A binder at this site on bacterial sirohydrochlorin cobaltochelatase has to cover nonpolar side chains interspersed with acids and amides, on a surface made of helices, a strand and loops. Burying the nonpolar groups is generally favorable, but polar groups stripped of water need new partners. The binder here is a nanobody, and the effects described are plausible but untested, since both structures and outcomes come from computation.

Target sequence: MKDAMLVMVHGSPRPIANTDMFAVVDVVRERGVYPIVEVGFMECNEPSIPQAIDRCVEQGAQRVIAVPYFLHTGMHVTDDLPNLLDQAQAQYPEVQFLMGDYLGHDPLLADVILERAKQVEA

Starting nanobody: EVQLVESGGGLVQPGGSLRLSCTASGMIRSIYTMGWYRQAPGNQRELAATIKSDGSTEYADSVKGRFTISRDKNTVYLQMNSLKPEDTAVYYCHLFASTERFRFATYWGQGTQVTVSS

Modelled complex:
């Protein structure tokens, strides 16, 4: 077991706001591409991103592939999230850290937007 | 492909100085952090010094005041003064950088040996 996927989420003071994200992550976990899948929050909720990284390493991850669950760029995507991974690299020097692109733009997101619009045209 | 080319290691007497350099090449969009980690025999790799894109630096407590990190574009330098036997290690160039959009990855050099021995 060597790869972990870490989904990095802002978090919310209203925990129910995270429900749909967990549903998406459950689908990712069900697909079985990564033996380890964890969610980490920047704020408000547990586990924090550092705690989620600790969980990945405790499960034997040799490589952590982190993906920002963000639709927009900003200080989190450009500064805060890379900083958290850089700090983790200092804590776990033998683990490789990668950060994927934020969700931003993707043909799949365009498909979802169009489908949601179609659902109300009747 | 991103590549890191290190130089400047070697054998030096206690109290001596060495200057390490590392140049990152390839399709690099942006650099978040460059620096040096080191690994002594029988120990885990540890941070020695890093410098971020905004110029801020971080040093291990064991090297503060003796090591100075600096960067010129894709090249990072580590000036190591007042070297001690406990500084003996393989020094690995470290790069945390994006090659595309906001995708970041860690890259490592092959390492350069620094030996401080009388």

Residues are numbered sequentially along each chain, without an antibody numbering scheme. All mutations are in the nanobody. Each mutant is built from and compared with the reference, the best design so far, which is initially the starting nanobody.

## Mutant 1

Arg103→Tyr/Thr106→Phe, both in CDR3, weakens predicted binding. In the reference, Arg103 lies against target Gly100 and Asp101, while Thr106 hydrogen-bonds to target Gln89 and the backbone of target Phe97. The mutant cannot be placed reliably. Removing a positive charge beside an acid, or replacing a small hydroxyl side chain with a ring, could account for the loss.

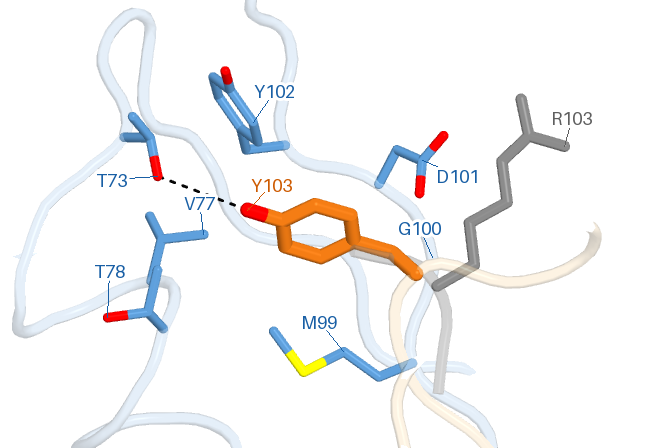
Arg103→Tyr near target Gly100 and Asp101, with the old side chain gray, the new one orange and target residues blue. The close-ups each come from a single predicted structure, whose polar contacts are dashed; the discussion ignores those that don't recur across predictions.

## Mutant 2

Predicted binding is weaker with Phe96→Met/Phe104→Trp. These CDR3 phenylalanines share target Pro82, with Phe96 also touching target Leu85 and Phe104 target Met99. No dependable pose emerges. Both replacements are hydrophobic, which suggests that shape also matters on this patch.

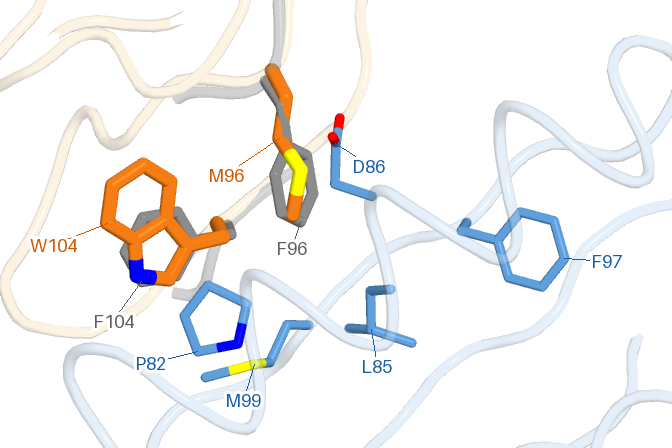
Phe96→Met/Phe104→Trp with target Pro82, Leu85 and Met99.

## Mutant 3

The CDR3 pair Phe102→Tyr/Thr106→Ile gives weaker predicted binding. Binder Phe102 rests against target Thr73, Val77, Thr78 and Tyr102, and the mutation adds a hydroxyl to its ring. Isoleucine keeps the branching of Thr106 but cannot make its side-chain hydrogen bonds. The mutant's placement is uncertain, and the two effects cannot be separated.

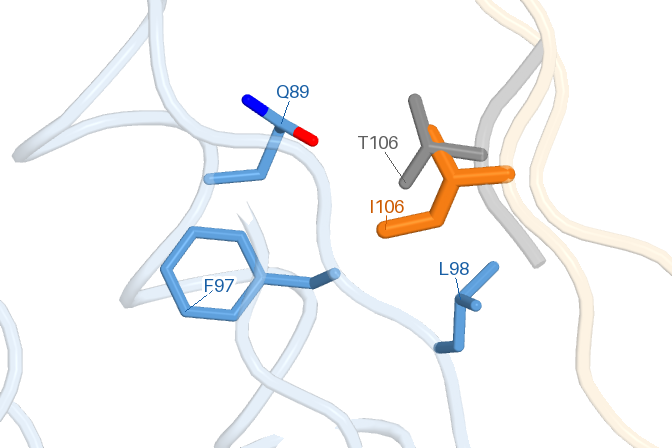
Thr106→Ile, overlaid on the reference pose, with target Gln89 and Phe97.

## Mutant 4

Ser98→Ala/Arg103→Lys strengthens predicted binding and becomes the reference. Neither serine nor alanine at CDR3 position 98 touches the target consistently. Lys103 keeps a positive charge against target Asp101 but gives up target Gly100, and binder Phe102 loses target Thr73. These contact changes do not explain the gain.

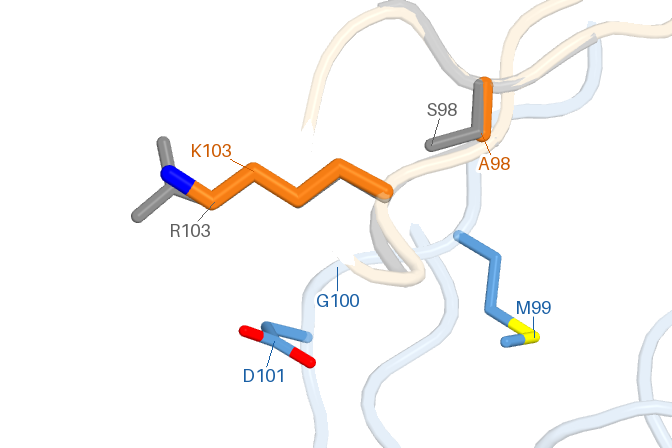
Ser98→Ala/Arg103→Lys with target Met99, Gly100 and Asp101.

## Mutant 5

With Lys103→Leu/Phe104→Met, predicted binding is much weaker. Leucine removes the charge beside target Asp101, and methionine substitutes a flexible chain for the ring on target Pro82 and Met99. Either could contribute, but the model finds no trustworthy arrangement in which to examine them.

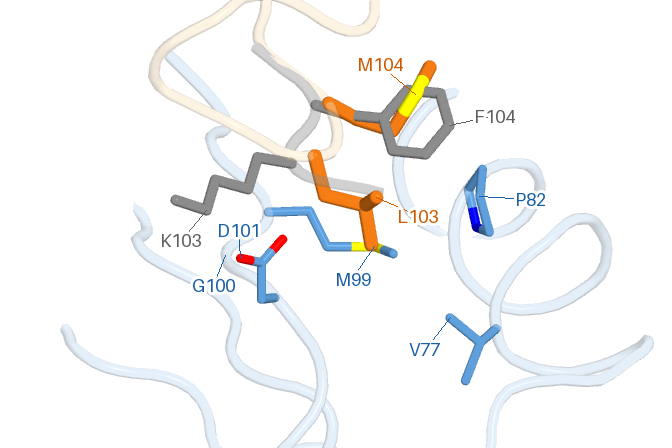
Lys103→Leu/Phe104→Met with target Pro82, Met99 and Asp101.

## Mutant 6

Phe102→Leu/Thr106→Leu greatly weakens predicted binding. Binder Phe102 covers target Val77, Thr78 and Tyr102, while Thr106 hydrogen-bonds to the strand backbone at target Phe97. Leucine offers neither a flat ring nor a hydroxyl, which may be why the complex is left unresolved.

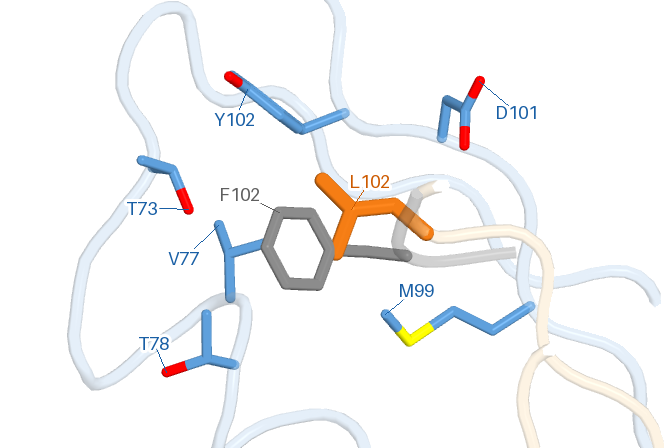
Phe102→Leu with target Val77, Thr78 and Tyr102.

## Mutant 7

Predicted binding is far weaker for Phe96→Tyr/Phe104→Tyr. Each ring gains only a hydroxyl, yet the mutant has no reliable pose. The nonpolar side chains of target Pro82, Leu85 and Met99 may leave the added groups without room or hydrogen-bond partners.

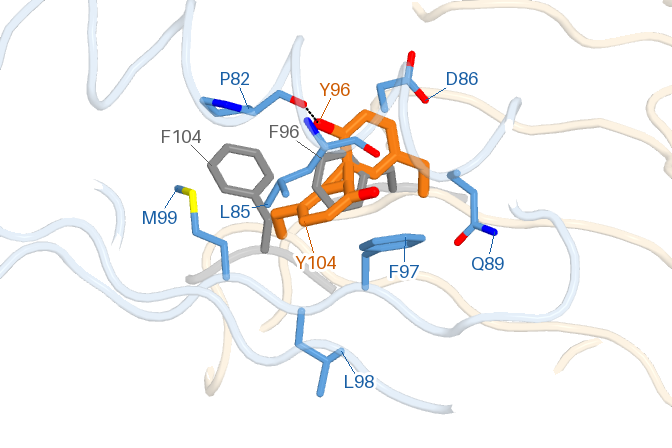
Phe96→Tyr/Phe104→Tyr with target Pro82, Leu85 and Met99.

## Mutant 8

Tyr32→Met/Phe96→Tyr makes predicted binding much weaker. Tyr32, in CDR1, lies along target Pro82, Asn83 and Asp86, hydrogen-bonding to Asn83 and the backbone of target Asp79. Methionine is poorly suited to such bonds, but the hydroxyl added at binder position 96 could also be responsible. The new contacts are indeterminate.

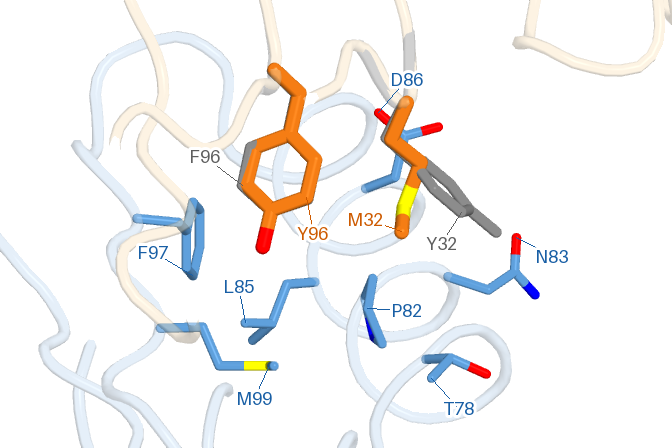
Tyr32→Met/Phe96→Tyr, overlaid on the reference pose, with target Pro82, Asn83, Leu85 and Asp86.

## Mutant 9

For Lys52→His/Arg101→Gln, predicted binding is far weaker. Lys52 in CDR2 hydrogen-bonds to target Asn83, and Arg101 in CDR3 forms a salt bridge with target Asp101 and a hydrogen bond with target Tyr102. The mutant's position is poorly defined. Shorter, largely neutral replacements probably lack the reach and charge for these interactions.

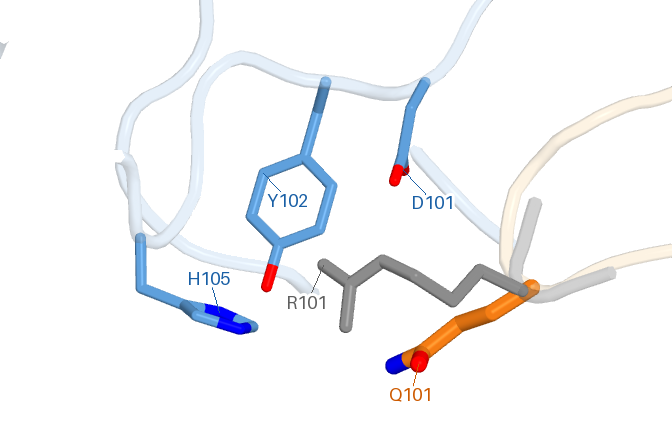
Arg101→Gln with target Asp101, Tyr102 and His105.

## Mutant 10

Thr33→Lys/Phe104→Tyr leads to much weaker predicted binding. Thr33, in CDR1, touches and hydrogen-bonds to target Asp86. Lysine complements that acid in charge but may be too long for a close contact, while Tyr104 again brings a hydroxyl to a nonpolar patch. Without a credible pose, neither explanation can be checked.

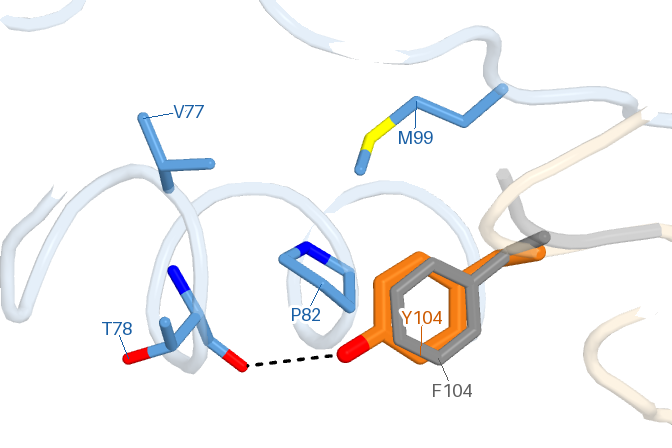
Phe104→Tyr with target Val77, Thr78, Pro82 and Met99.

## Mutant 11

Combining Phe96→Tyr/Phe104→Met greatly weakens predicted binding. Both rings on target Pro82 are altered, and the model cannot settle on a complex. Each mutation has now accompanied losses with different partners, consistent with a preference for phenylalanine at both positions, although neither is tested alone.

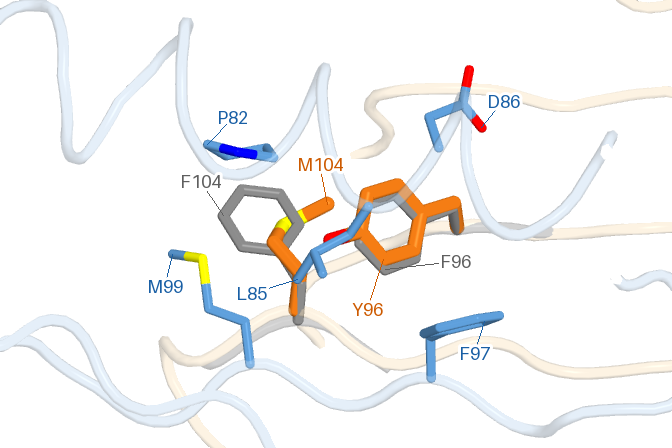
Phe96→Tyr/Phe104→Met, overlaid on the reference pose, with target Pro82, Leu85 and Met99.

## Mutant 12

The reversion Lys103→Arg gives weaker predicted binding. Lys103 lies against target Asp101, whereas the arginine version has no well-defined pose. With binder Ala98 present, lysine is therefore preferred. Since both residues are positive, the difference may lie in arginine's bulkier end group.

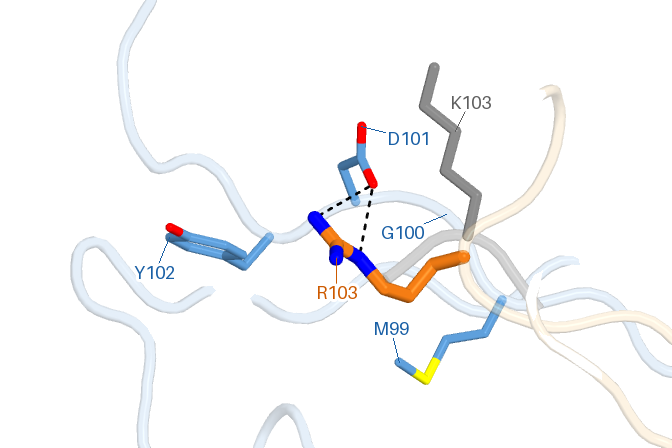
Lys103→Arg with target Met99, Gly100, Asp101 and Tyr102.

## Mutant 13

Predicted binding is much weaker with Tyr32→Leu/Thr106→Ile. Nonpolar side chains replace the hydrogen-bonding ones facing target Asn83 and the backbones of target Asp79 and Phe97. The mutant is not placed convincingly, possibly because these polar groups would be covered without being paired.

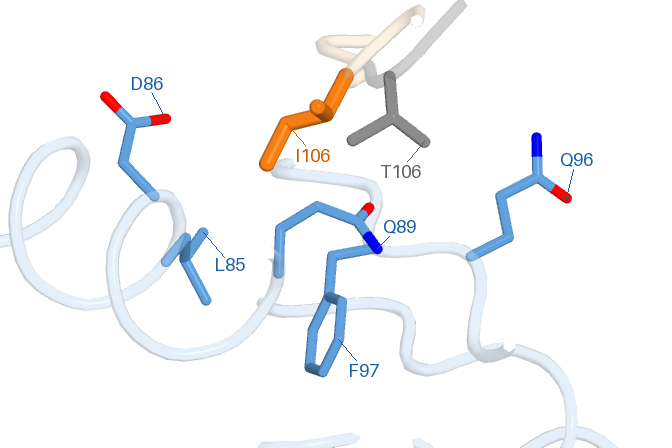
Thr106→Ile with target Gln89, Gln96 and Phe97.

## Mutant 14

Thr33→Lys/Phe102→Ile results in far weaker predicted binding. The mutant lengthens the residue facing target Asp86 and removes the ring from target Val77, Thr78 and Tyr102. Its contacts cannot be assigned, but crowding at the first site and poorer coverage at the second are both plausible.

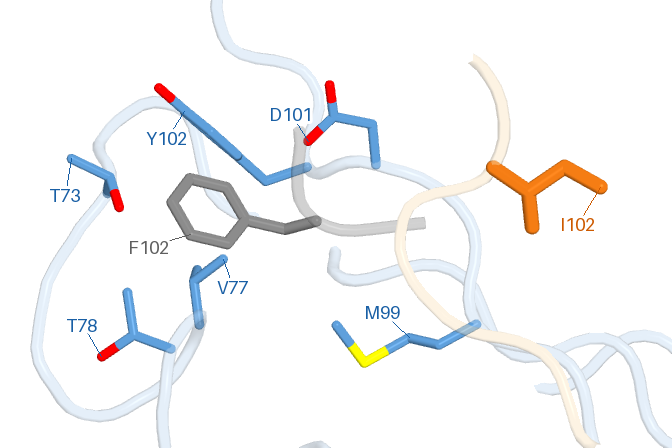
Phe102→Ile, overlaid on the reference pose, with target Val77, Thr78 and Tyr102.

## Mutant 15

With Tyr32→His, predicted binding is much stronger, and this mutant becomes the reference. Histidine keeps the packing against target Pro82, Asn83 and Asp86 and the hydrogen bond to Asn83, but drops the bond to the backbone of target Asp79. Framework Leu47 regains contact with target Ala90. The smaller polar ring may let the nanobody seat better, while preserving hydrogen bonding that methionine and leucine cannot supply.

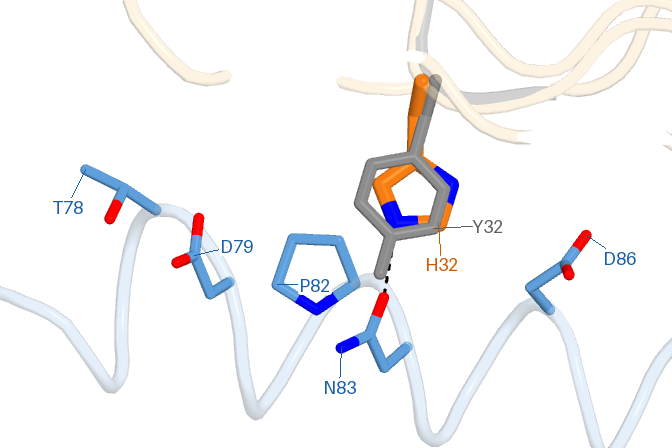
Tyr32→His with target Asp79, Pro82, Asn83 and Asp86.

## Mutant 16

Phe96→Ala/Phe102→Tyr weakens predicted binding. Ala96 leaves target Pro82 and Leu85 and only grazes target Asp86. Binder Tyr102 lies on target Leu98, away from the patch that phenylalanine occupied. Lys103 gains packing on target Met99 and Gly100 and a backbone hydrogen bond to Met99, but Arg101 loses its salt bridge to target Asp101, and framework Arg45 its backbone bond to target Glu94. CDR3 appears to have shifted along the strand.

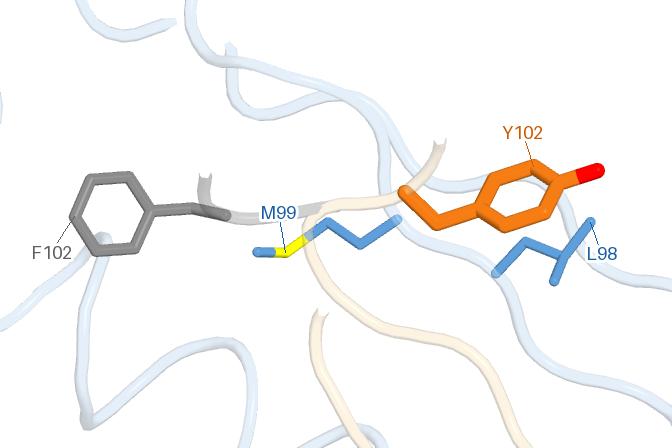
Phe102→Tyr, with the reference binder overlaid on the new pose, beside target Leu98 and Met99.

## Mutant 17

Thr33→Ser/Phe96→Ala yields weaker predicted binding. Ser33 retains the hydrogen bond to target Asp86, while Ala96 again loses target Pro82 and Leu85. Binder Phe102 moves from target Val77 toward Leu98, Lys103 bonds to the backbone of target Met99, and the Arg101 salt bridge disappears. The shared mutation and similar rearrangement suggest that Phe96 holds CDR3 in register.

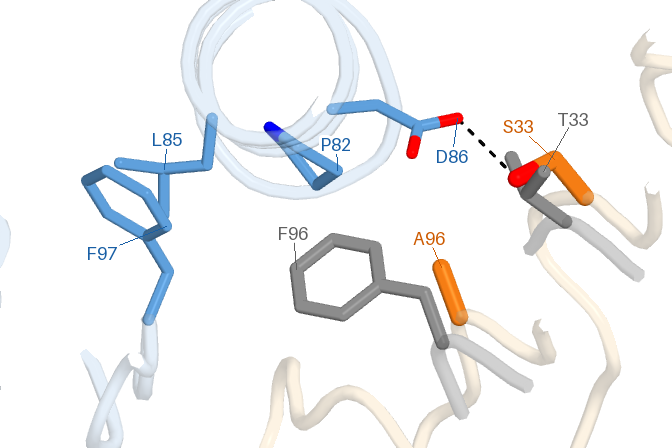
Thr33→Ser/Phe96→Ala with target Pro82, Leu85 and Asp86.

## Mutant 18

Thr33→Ser alone leaves predicted binding essentially unchanged, and the reference is retained. Serine keeps the hydrogen bond to target Asp86 but loses the packing against it, which binder Phe96 takes up. The threonine methyl thus seems dispensable, pointing to Phe96→Ala as the cause of the loss in mutant 17.

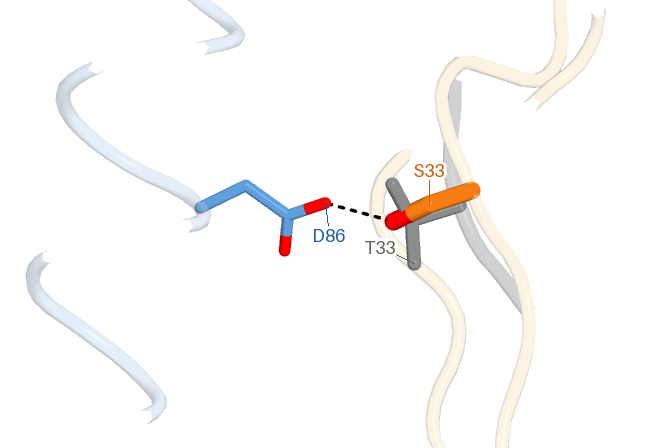
Thr33→Ser with target Asp86.

## Mutant 19

Predicted binding is stronger with Glu58→Lys/Phe102→Tyr, which becomes the reference. In CDR2, Glu58 has no persistent target contact and Lys58 merely brushes target Ala90, although the charge reversal may suit an acidic surface. Binder Tyr102 keeps target Val77, Thr78 and Tyr102 and reaches target Thr73. Neither mutation can be credited alone, but the losses in mutants 3 and 16 may have come from the mutations accompanying this tyrosine.

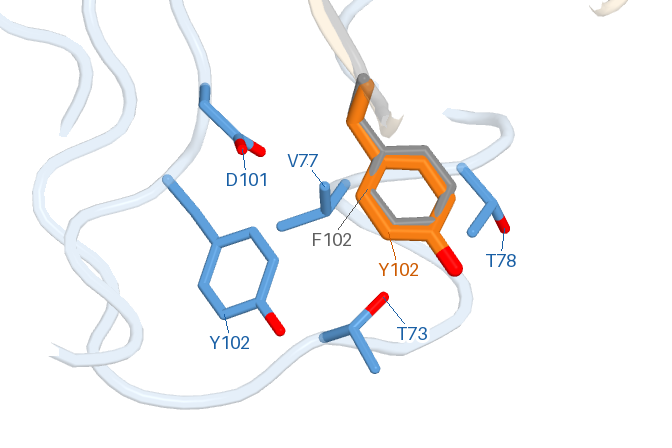
Phe102→Tyr with target Thr73, Val77, Thr78 and Tyr102.

## What the predictions favor

Mutant 19 is the best design, with a confidently modelled interface and much stronger predicted binding than the starting nanobody. It carries Tyr32→His/Glu58→Lys/Ser98→Ala/Phe102→Tyr/Arg103→Lys.

Final nanobody: EVQLVESGGGLVQPGGSLRLSCTASGMIRSIHTMGWYRQAPGNQRELAATIKSDGSTKYADSVKGRFTISRDKNTVYLQMNSLKPEDTAVYYCHLFAATERYKFATYWGQGTQVTVSS

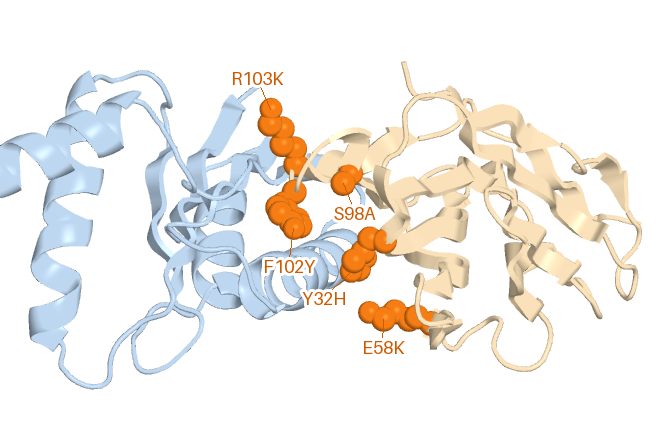
The final complex, with the target pale blue, the nanobody pale orange and side chains that differ from the start as orange spheres.

The predictions favor an aromatic core in the binder: phenylalanines at 96 and 104 over target Pro82, Leu85 and Met99, and tyrosine or phenylalanine at 102 against target Val77 and Thr78. Binder Phe104 and Thr106 pair with the strand backbone at target Met99 and Phe97, while framework Tyr37, Arg45, Leu47 and Trp108 cover the stretch from target Gln89 to Pro93.

Around this core, the favored binder residues are polar. Histidine at 32 and lysine at 52 hydrogen-bond to target Asn83, threonine or serine at 33 meets target Asp86, and arginine at 101 and lysine at 103 face target Asp101. The single mutants support His32 and Lys103 most directly.

The changes to avoid, inferred mostly from paired mutations, are replacing Phe96 or Phe104 even with another aromatic, placing aliphatic side chains at binder positions 32 or 102, putting larger hydrophobic residues at 106, lengthening residue 33 to lysine, and removing the positive charges beside target Asp101.